Engineer: The target is the heme NO-binding domain-containing protein from Alcanivorax: MHGVIVSNFKTYLDEFLGADAWGDVIAGAGLDGKTYLPVALYPDAEMEALLEAAVNATGLRREDLLADFGEWVIGPLVRMYQAMIPADWGTQALLLNMQTIHERVLKLKDPAASAPNIQVRQCGEDTLEIHYLSHRNMAPMILGAVKGLAEHFQETAQLLAAEEIAAEDGTQSGECRFLFQLHSQCLANQDVG

The starting minibinder is: QSAFEAYVYNLYKELLEDIREEIGDEEEVKKMERPLYFAVHMLYFFVAAFGSDEEVRLRQRPR

A model of the two together, with the target as the first chain:
Amino acid sequence: MHGVIVSNFKTYLDEFLGADAWGDVIAGAGLDGKTYLPVALYPDAEMEALLEAAVNATGLRREDLLADFGEWVIGPLVRMYQAMIPADWGTQALLLNMQTIHERVLKLKDPAASAPNIQVRQCGEDTLEIHYLSHRNMAPMILGAVKGLAEHFQETAQLLAAEEIAAEDGTQSGECRFLFQLHSQCLANQDVG
Amino acid sequence: QSAFEAYVYNLYKELLEDIREEIGDEEEVKKMERPLYFAVHMLYFFVAAFGSDEEVRLRQRPR
Repeated sequence: MHGVIVSNFKTYLDEFLGADAWGDVIAGAGLDGKTYLPVALYPDAEMEALLEAAVNATGLRREDLLADFGEWVIGPLVRMYQAMIPADWGTQALLLNMQTIHERVLKLKDPAASAPNIQVRQCGEDTLEIHYLSHRNMAPMILGAVKGLAEHFQETAQLLAAEEIAAEDGTQSGECRFLFQLHSQCLANQDVG
Repeated sequence: QSAFEAYVYNLYKELLEDIREEIGDEEEVKKMERPLYFAVHMLYFFVAAFGSDEEVRLRQRPR
């Protein structure tokens, strides 16, 4: 797990639960004294222990906590670089362009690279499919991130479908597909006629 | 911190040059410079959260 995710989770918990929340959660995870640097890699098991401790501390479902965290974290990231985002981009344009760049990066570094673990595809004029395949089982963060992006761009994201794909043995695979429809809330995008 | 910025900047430069070779129109390339810089930073965050460790390694491989 990249340290930037864990360090943002620390800030999220402190804001959501109060100034001592991180101390309680890290102790509950059995990770007292651990420090997470944004540019370093850490075992996924440490993030899972922190999530479990946060679930226990909040009484929220894991999926609800992850979705709320995803929504919370995406706003600051987009605001940090807002001046570089084309004025005519919304959630759909942002996600599709990121997918295109992701594919270019993988091909540039390894021409034989397989598809990315997260993929975004346009399925219609205002409809996106997000396919998530990851060992981390953090798909609910995607729901929150899409909602946070839509809010930033003054849009509404409607989840049309969510599919969890089971492993061959019927256990959780961590593979999900989401279908979103996006609608602008801006009056300029309503009836001009 | 500075290692992250250097990695992202090198990746951005490589992608921009790849796009310049493909398009060949400098005015169109200039329009893409700022959005591309943003997209590379956001991509790093998404790969950090949702990607495999192998994907993270490929993006961080030093030259």

Analyst: All structures and effects on binding here are computed estimates, untested by experiment.

Engineer: The starting design is our first template, and its modelled placement is too uncertain to say what any residue touches. How does R34L+L43Y, in binder helix 2, affect predicted recognition of the target?

Analyst: Predicted recognition looks essentially the same, so the template stays. The mutant can't be placed reliably either, which leaves no contacts to interpret.

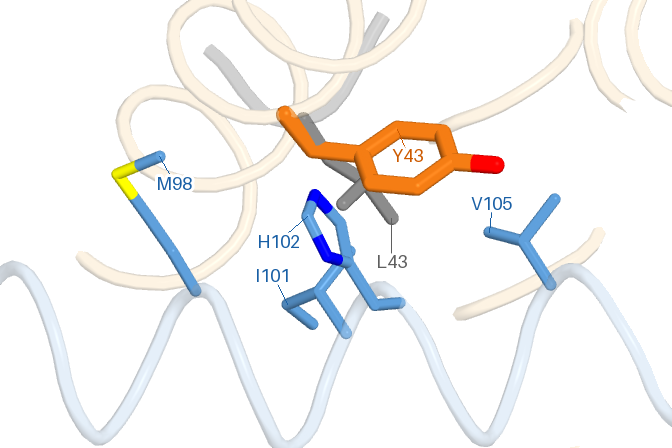
Binder mutation L43Y is shown with target M98, I101, H102 and V105, with the old side chain gray, the new one orange and target residues blue. Here and below, any dashes link polar atoms that lie close in one sampled model; the text goes by what most predictions agree on, which may be fewer bonds.

Engineer: Would M42Q+F50H, also in helix 2, be expected to mature affinity?

Analyst: No, it erodes predicted affinity. Two hydrophobic side chains become more polar, which could make them costlier to bury, but with the placement still unsettled that is only an inference.

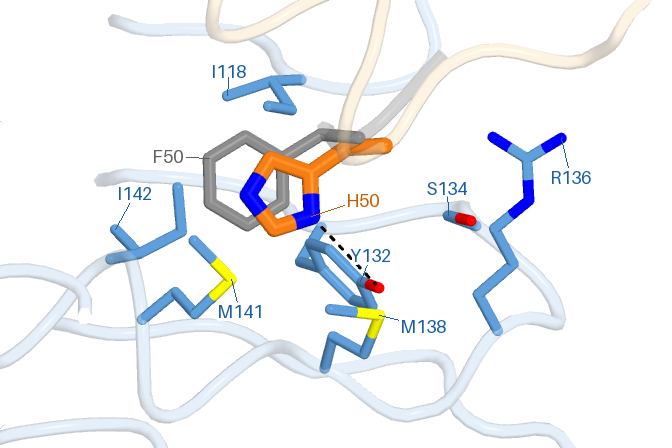
Binder mutation F50H is shown with target I118, Y132, M138, M141 and I142.

Engineer: Is L36F+F45L, in the same helix, neutral for predicted binding?

Analyst: No, it's predicted to be detrimental. The helix gains an aromatic ring at one position and loses one at another, and no dependable complex shows which matters.

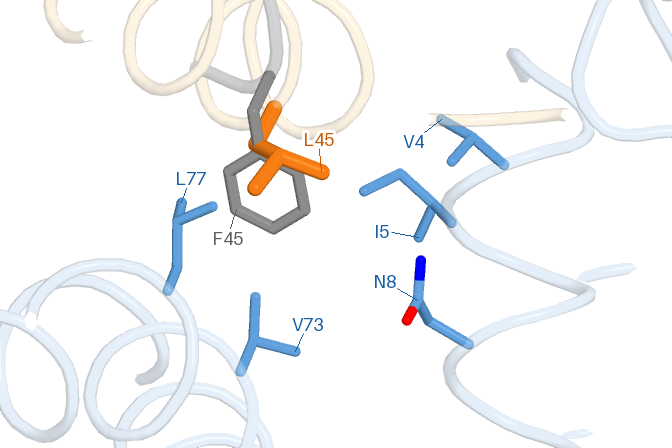
Binder mutation F45L is shown with target V4, I5, N8, V73 and L77.

Engineer: How does E22F, in helix 1, change modelled affinity?

Analyst: It probably lowers modelled affinity. This lone mutation suggests that the charged glutamate suits the position better than a hydrophobic ring, though neither has identifiable partners at this stage.

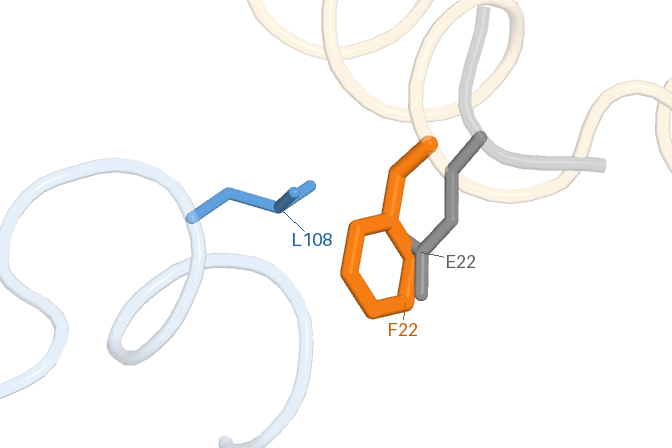
Binder mutation E22F is shown with target L108, the old binder laid onto the new pose.

Engineer: Is H41A, in helix 2, a predicted gain or loss for binding?

Analyst: Seemingly neither; the prediction is a wash. Removing the histidine ring has no evident cost in this poorly defined complex, and the template stays.

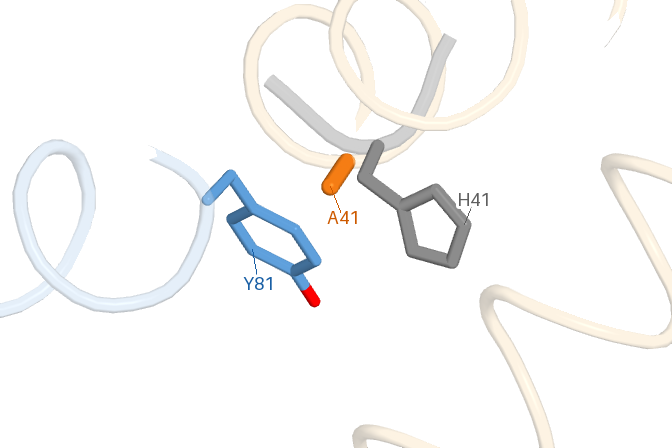
Binder mutation H41A is shown with target Y81.

Engineer: Would ordering F45P+V56M, in helices 2 and 3, be expected to give me a better binder?

Analyst: No, the prediction is a worse binder, again with no clear placement. Proline removes the aromatic ring and tends to disrupt helices, so it is a plausible cause, but V56M may contribute.

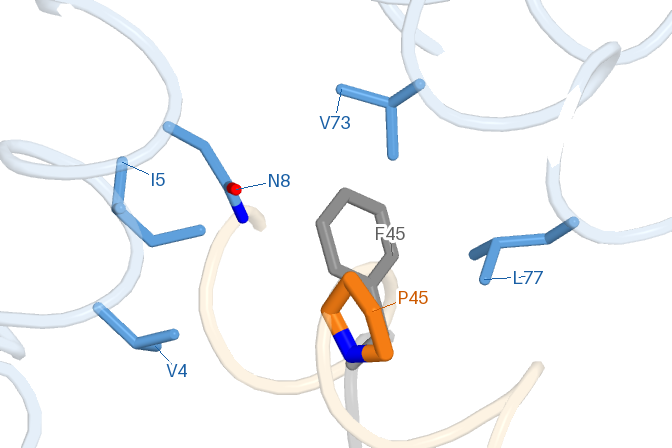
Binder mutation F45P is shown with target V4, I5, N8, V73 and L77.

Engineer: Binder E5 in helix 1 and A39 in helix 2 likewise have no assignable contacts. What does E5R+A39V do to predicted recognition?

Analyst: Predicted recognition improves greatly, and this mutant becomes the template, now with a well-defined pose. Binder R5 rests against target M80 and hydrogen-bonds to target Y81, while binder V39 nestles among target W89, N97, M98 and I101. Valine plausibly fills that largely hydrophobic patch better than alanine, but the two mutations' contributions can't be separated.

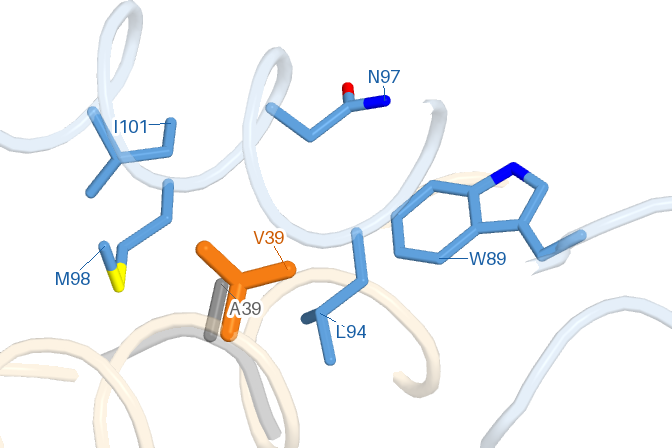
Binder mutation A39V is shown with target W89, L94, N97, M98 and I101.

Engineer: In this template, binder D18 in helix 1 forms a salt bridge with target R104 and touches target L108. Binder L43 lies against target M98, I101 and H102. Would D18S+L43F be expected to mature affinity?

Analyst: No, predicted affinity erodes. S18 keeps target L108 but loses the salt bridge, and F43 trades target M98 for V105, with contacts shifting along helix 1 as well. The lost charge pair may be responsible, or the ring may fit less comfortably than leucine.

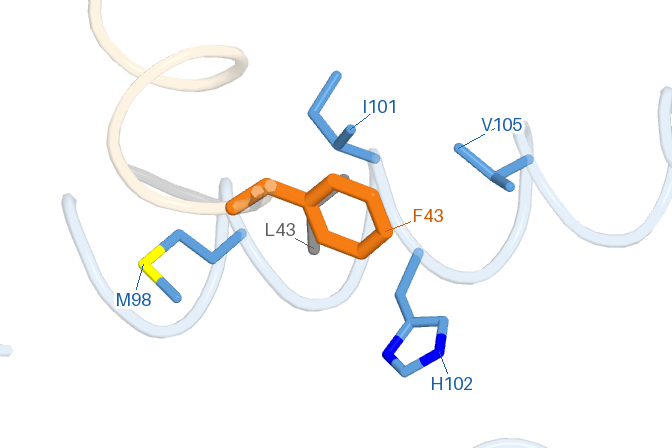
Binder mutation L43F is shown with target M98, I101, H102 and V105.

Engineer: In helix 2, binder F38 contacts target V78, Y81, I85, W89 and L94, and binder F45 contacts target I5, V73, L77 and M141. Is F38I+F45Y neutral for modelled binding?

Analyst: No, it's detrimental in the model. I38 reaches only target Y81 and I85. Y45 exchanges target M141 for V4 and adds a hydrogen bond to target N8. The shorter isoleucine may underfill its pocket, or the tyrosine hydroxyl may be unwelcome in mostly nonpolar surroundings despite that bond.

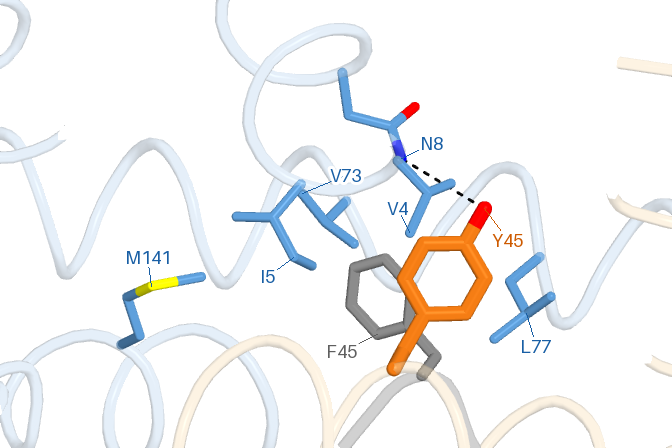
Binder mutation F45Y is shown with target V4, I5, N8, V73, L77 and M141.

Engineer: Take binder F45 alone, with those same hydrophobic neighbours. How does F45A change predicted affinity?

Analyst: It lowers predicted affinity sharply. A45 only grazes target I5 and L77, and loses target V73 and M141. A methyl group probably leaves empty the space the ring fills, which suggests that F45 is an anchor. The paired mutants with leucine, proline or tyrosine here are consistent with that.

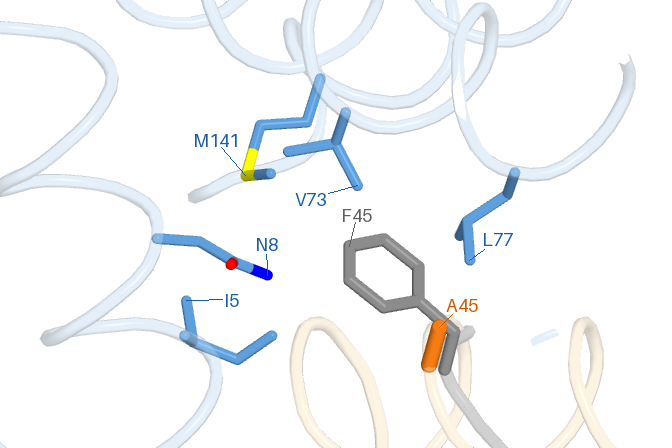
Binder mutation F45A is shown with target I5, N8, V73, L77 and M141.

Engineer: Binder A3 in helix 1 just brushes target V39, and binder F38 occupies the pocket around target V78 and L94. Is A3L+F38D a predicted gain or loss?

Analyst: It's a large predicted loss, and the binder no longer has a reliable placement. Putting a short, charged aspartate into a hydrophobic pocket is the likelier cause, though A3L can't be cleared.

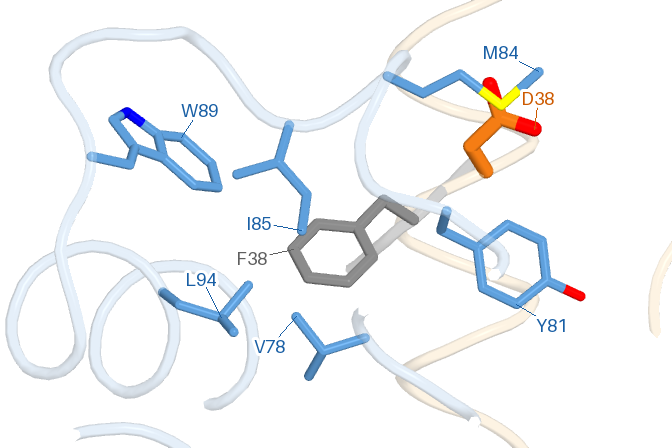
Binder mutation F38D is shown with target V78, Y81, M84, I85, W89 and L94.

Engineer: Binder Y7 in helix 1 makes only glancing contact with target V39. Should I expect a better binder if I order Y7E?

Analyst: Yes, a better binder is predicted, and Y7E joins the template. E7 hydrogen-bonds to target H2 and sits more fully against target V39. Other contacts shift both ways, with binder F46 gaining target I118 and binder P35 losing target W89. Glutamate seems to supply a polar partner for the histidine where tyrosine contributes little.

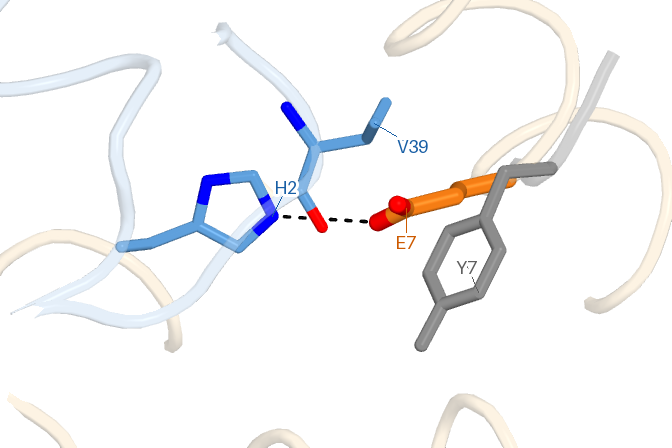
Binder mutation Y7E is shown with target H2 and V39.

Engineer: Binder L43 still meets target M98, I101 and H102. Binder F50, at the end of helix 2, sits among target I118, Y132, M141 and I142, with a backbone hydrogen bond to target N117. How does L43I+F50R affect predicted recognition?

Analyst: Predicted recognition suffers badly. I43 loses target M98. R50 touches target N117, I118 and Y132 and makes backbone hydrogen bonds to target S134 and R136, but gives up target M141 and I142. A charged side chain probably substitutes poorly for the ring in that hydrophobic site, though isoleucine may share the blame.

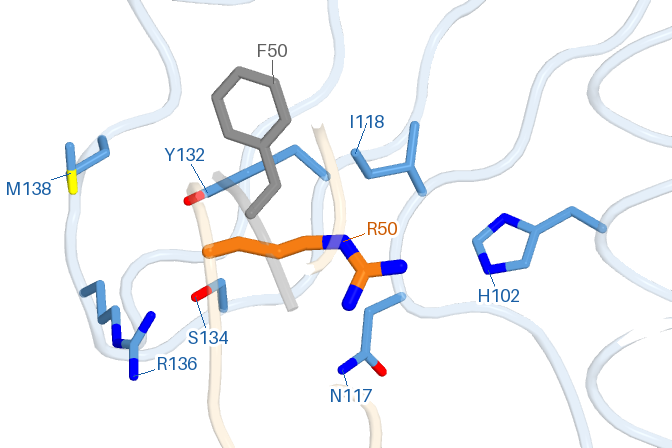
Binder mutation F50R is shown with target N117, I118, Y132, S134 and R136.

Engineer: Binder F38 now contacts target V78, Y81, I85 and L94. Would F38M count as affinity-maturing in the model?

Analyst: No, predicted affinity stays flat, and the template keeps F38. Methionine reaches the same target residues. The pocket seems to need hydrophobic reach more than aromaticity, which would also fit the poorer mutants carrying isoleucine or aspartate.

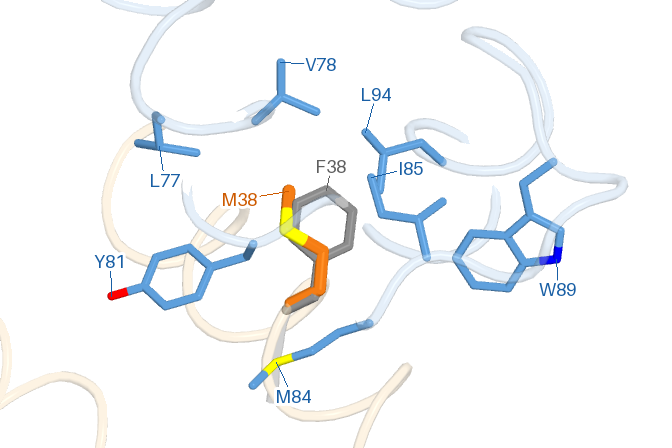
Binder mutation F38M is shown with target V78, Y81, I85, W89 and L94.

Engineer: Binder L15 in helix 1 leans on target R104, V105 and L108, and binder R59 in helix 3 hydrogen-bonds to target H102. Is L15V+R59L neutral for predicted binding?

Analyst: No, it's predicted to be beneficial, and both mutations enter the template. Yet V15 only skims target I101, R104 and V105, and L59 hardly reaches target V105 and K109. Binder A48 gains a backbone hydrogen bond to target R136, but the contacts don't clearly explain the improvement.

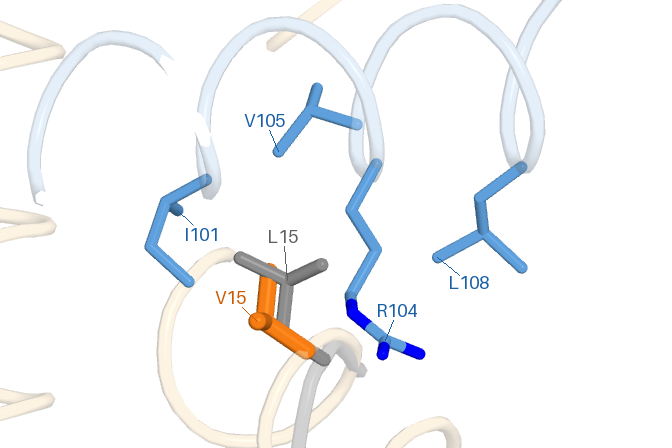
Binder mutation L15V is shown with target I101, R104, V105 and L108.

Engineer: Binder R34 hydrogen-bonds to the backbone of target A83 and lies against target M84. How does R34M change predicted affinity?

Analyst: It probably leaves predicted affinity unchanged, so R34 stays. M34 loses the hydrogen bond but keeps target M84. That suggests the bond adds little and that methionine can stand in for arginine's nonpolar stem.

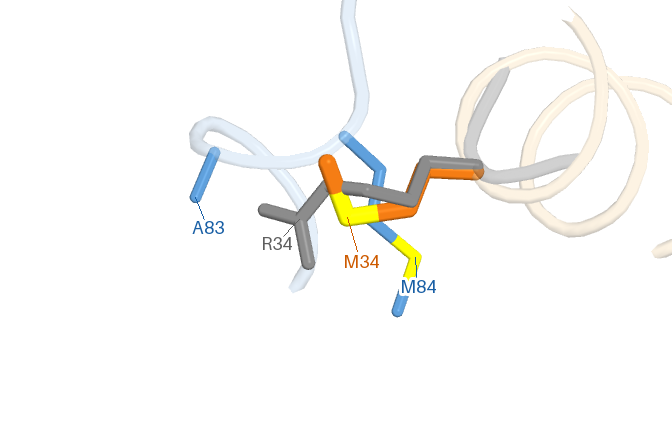
Binder mutation R34M is shown with target A83 and M84.

Engineer: Binder Y44 in helix 2 has only a faint contact with target H2. Is Y44R a gain or a loss for modelled binding?

Analyst: Seemingly neither in the model, and the template keeps Y44. R44 is just as marginal against target H2. Binder E7 and A48 lose their hydrogen bonds while binder F46, V56 and L59 gain packing, and these shifts may cancel.

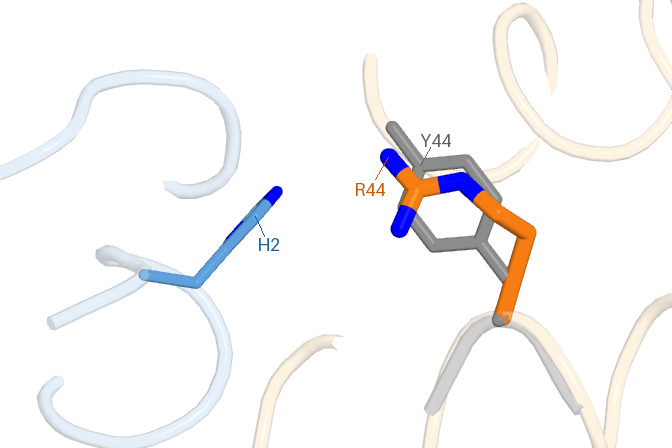
Binder mutation Y44R is shown with target H2.

Engineer: Which design comes out best overall?

Analyst: The one carrying E5R+Y7E+L15V+A39V+R59L, which has a confidently modelled interface and is predicted to bind far better than the start.

Its sequence is: QSAFRAEVYNLYKEVLEDIREEIGDEEEVKKMERPLYFVVHMLYFFVAAFGSDEEVRLLQRPR

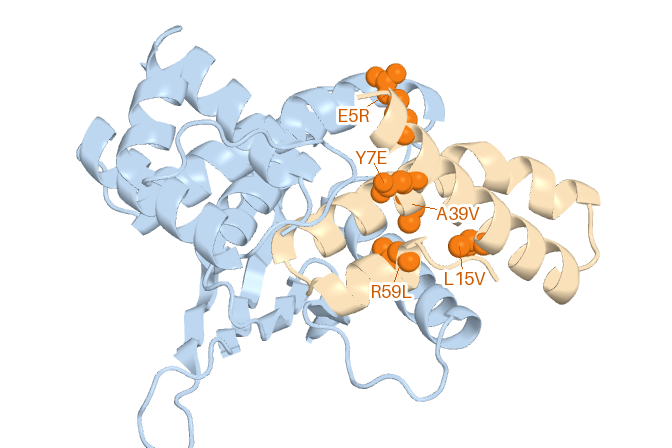
The whole final complex is shown with the target pale blue, the binder pale orange and the side chains that differ from the start as orange spheres.

Engineer: What does this target want from a binder?

Analyst: The predictions favor a hydrophobic face on binder helix 2. The clearest case is phenylalanine at 45, against target I5, V73 and L77. Position 38 takes phenylalanine or methionine beside target V78, Y81, I85 and L94. Paired mutations also point to valine at 39 near target W89 and I101, and phenylalanine at 50 near target I118 and I142. Binder M42, L43 and F46 complete that face, though their individual worth isn't isolated.

Around that core, the predictions favor matched polar partners. Binder E7 hydrogen-bonds to target H2, and in the final model binder D18 and E22 both form salt bridges with target R104, which may explain why mutants replacing them fare worse. Binder E14 pairs with target K109, and binder D53 with target R136. Binder R5, V15 and L59 arrive in favorable pairs but make no substantial contacts in the final model, so their roles remain uncertain. Binder positions 34 and 44 tolerate methionine and arginine respectively.

The predictions argue against shrinking binder F45 and, less directly, against placing charge at 38 or 50 or removing the acids facing target R104. In these models, new hydrogen bonds don't rescue mutants that give up hydrophobic packing in the core.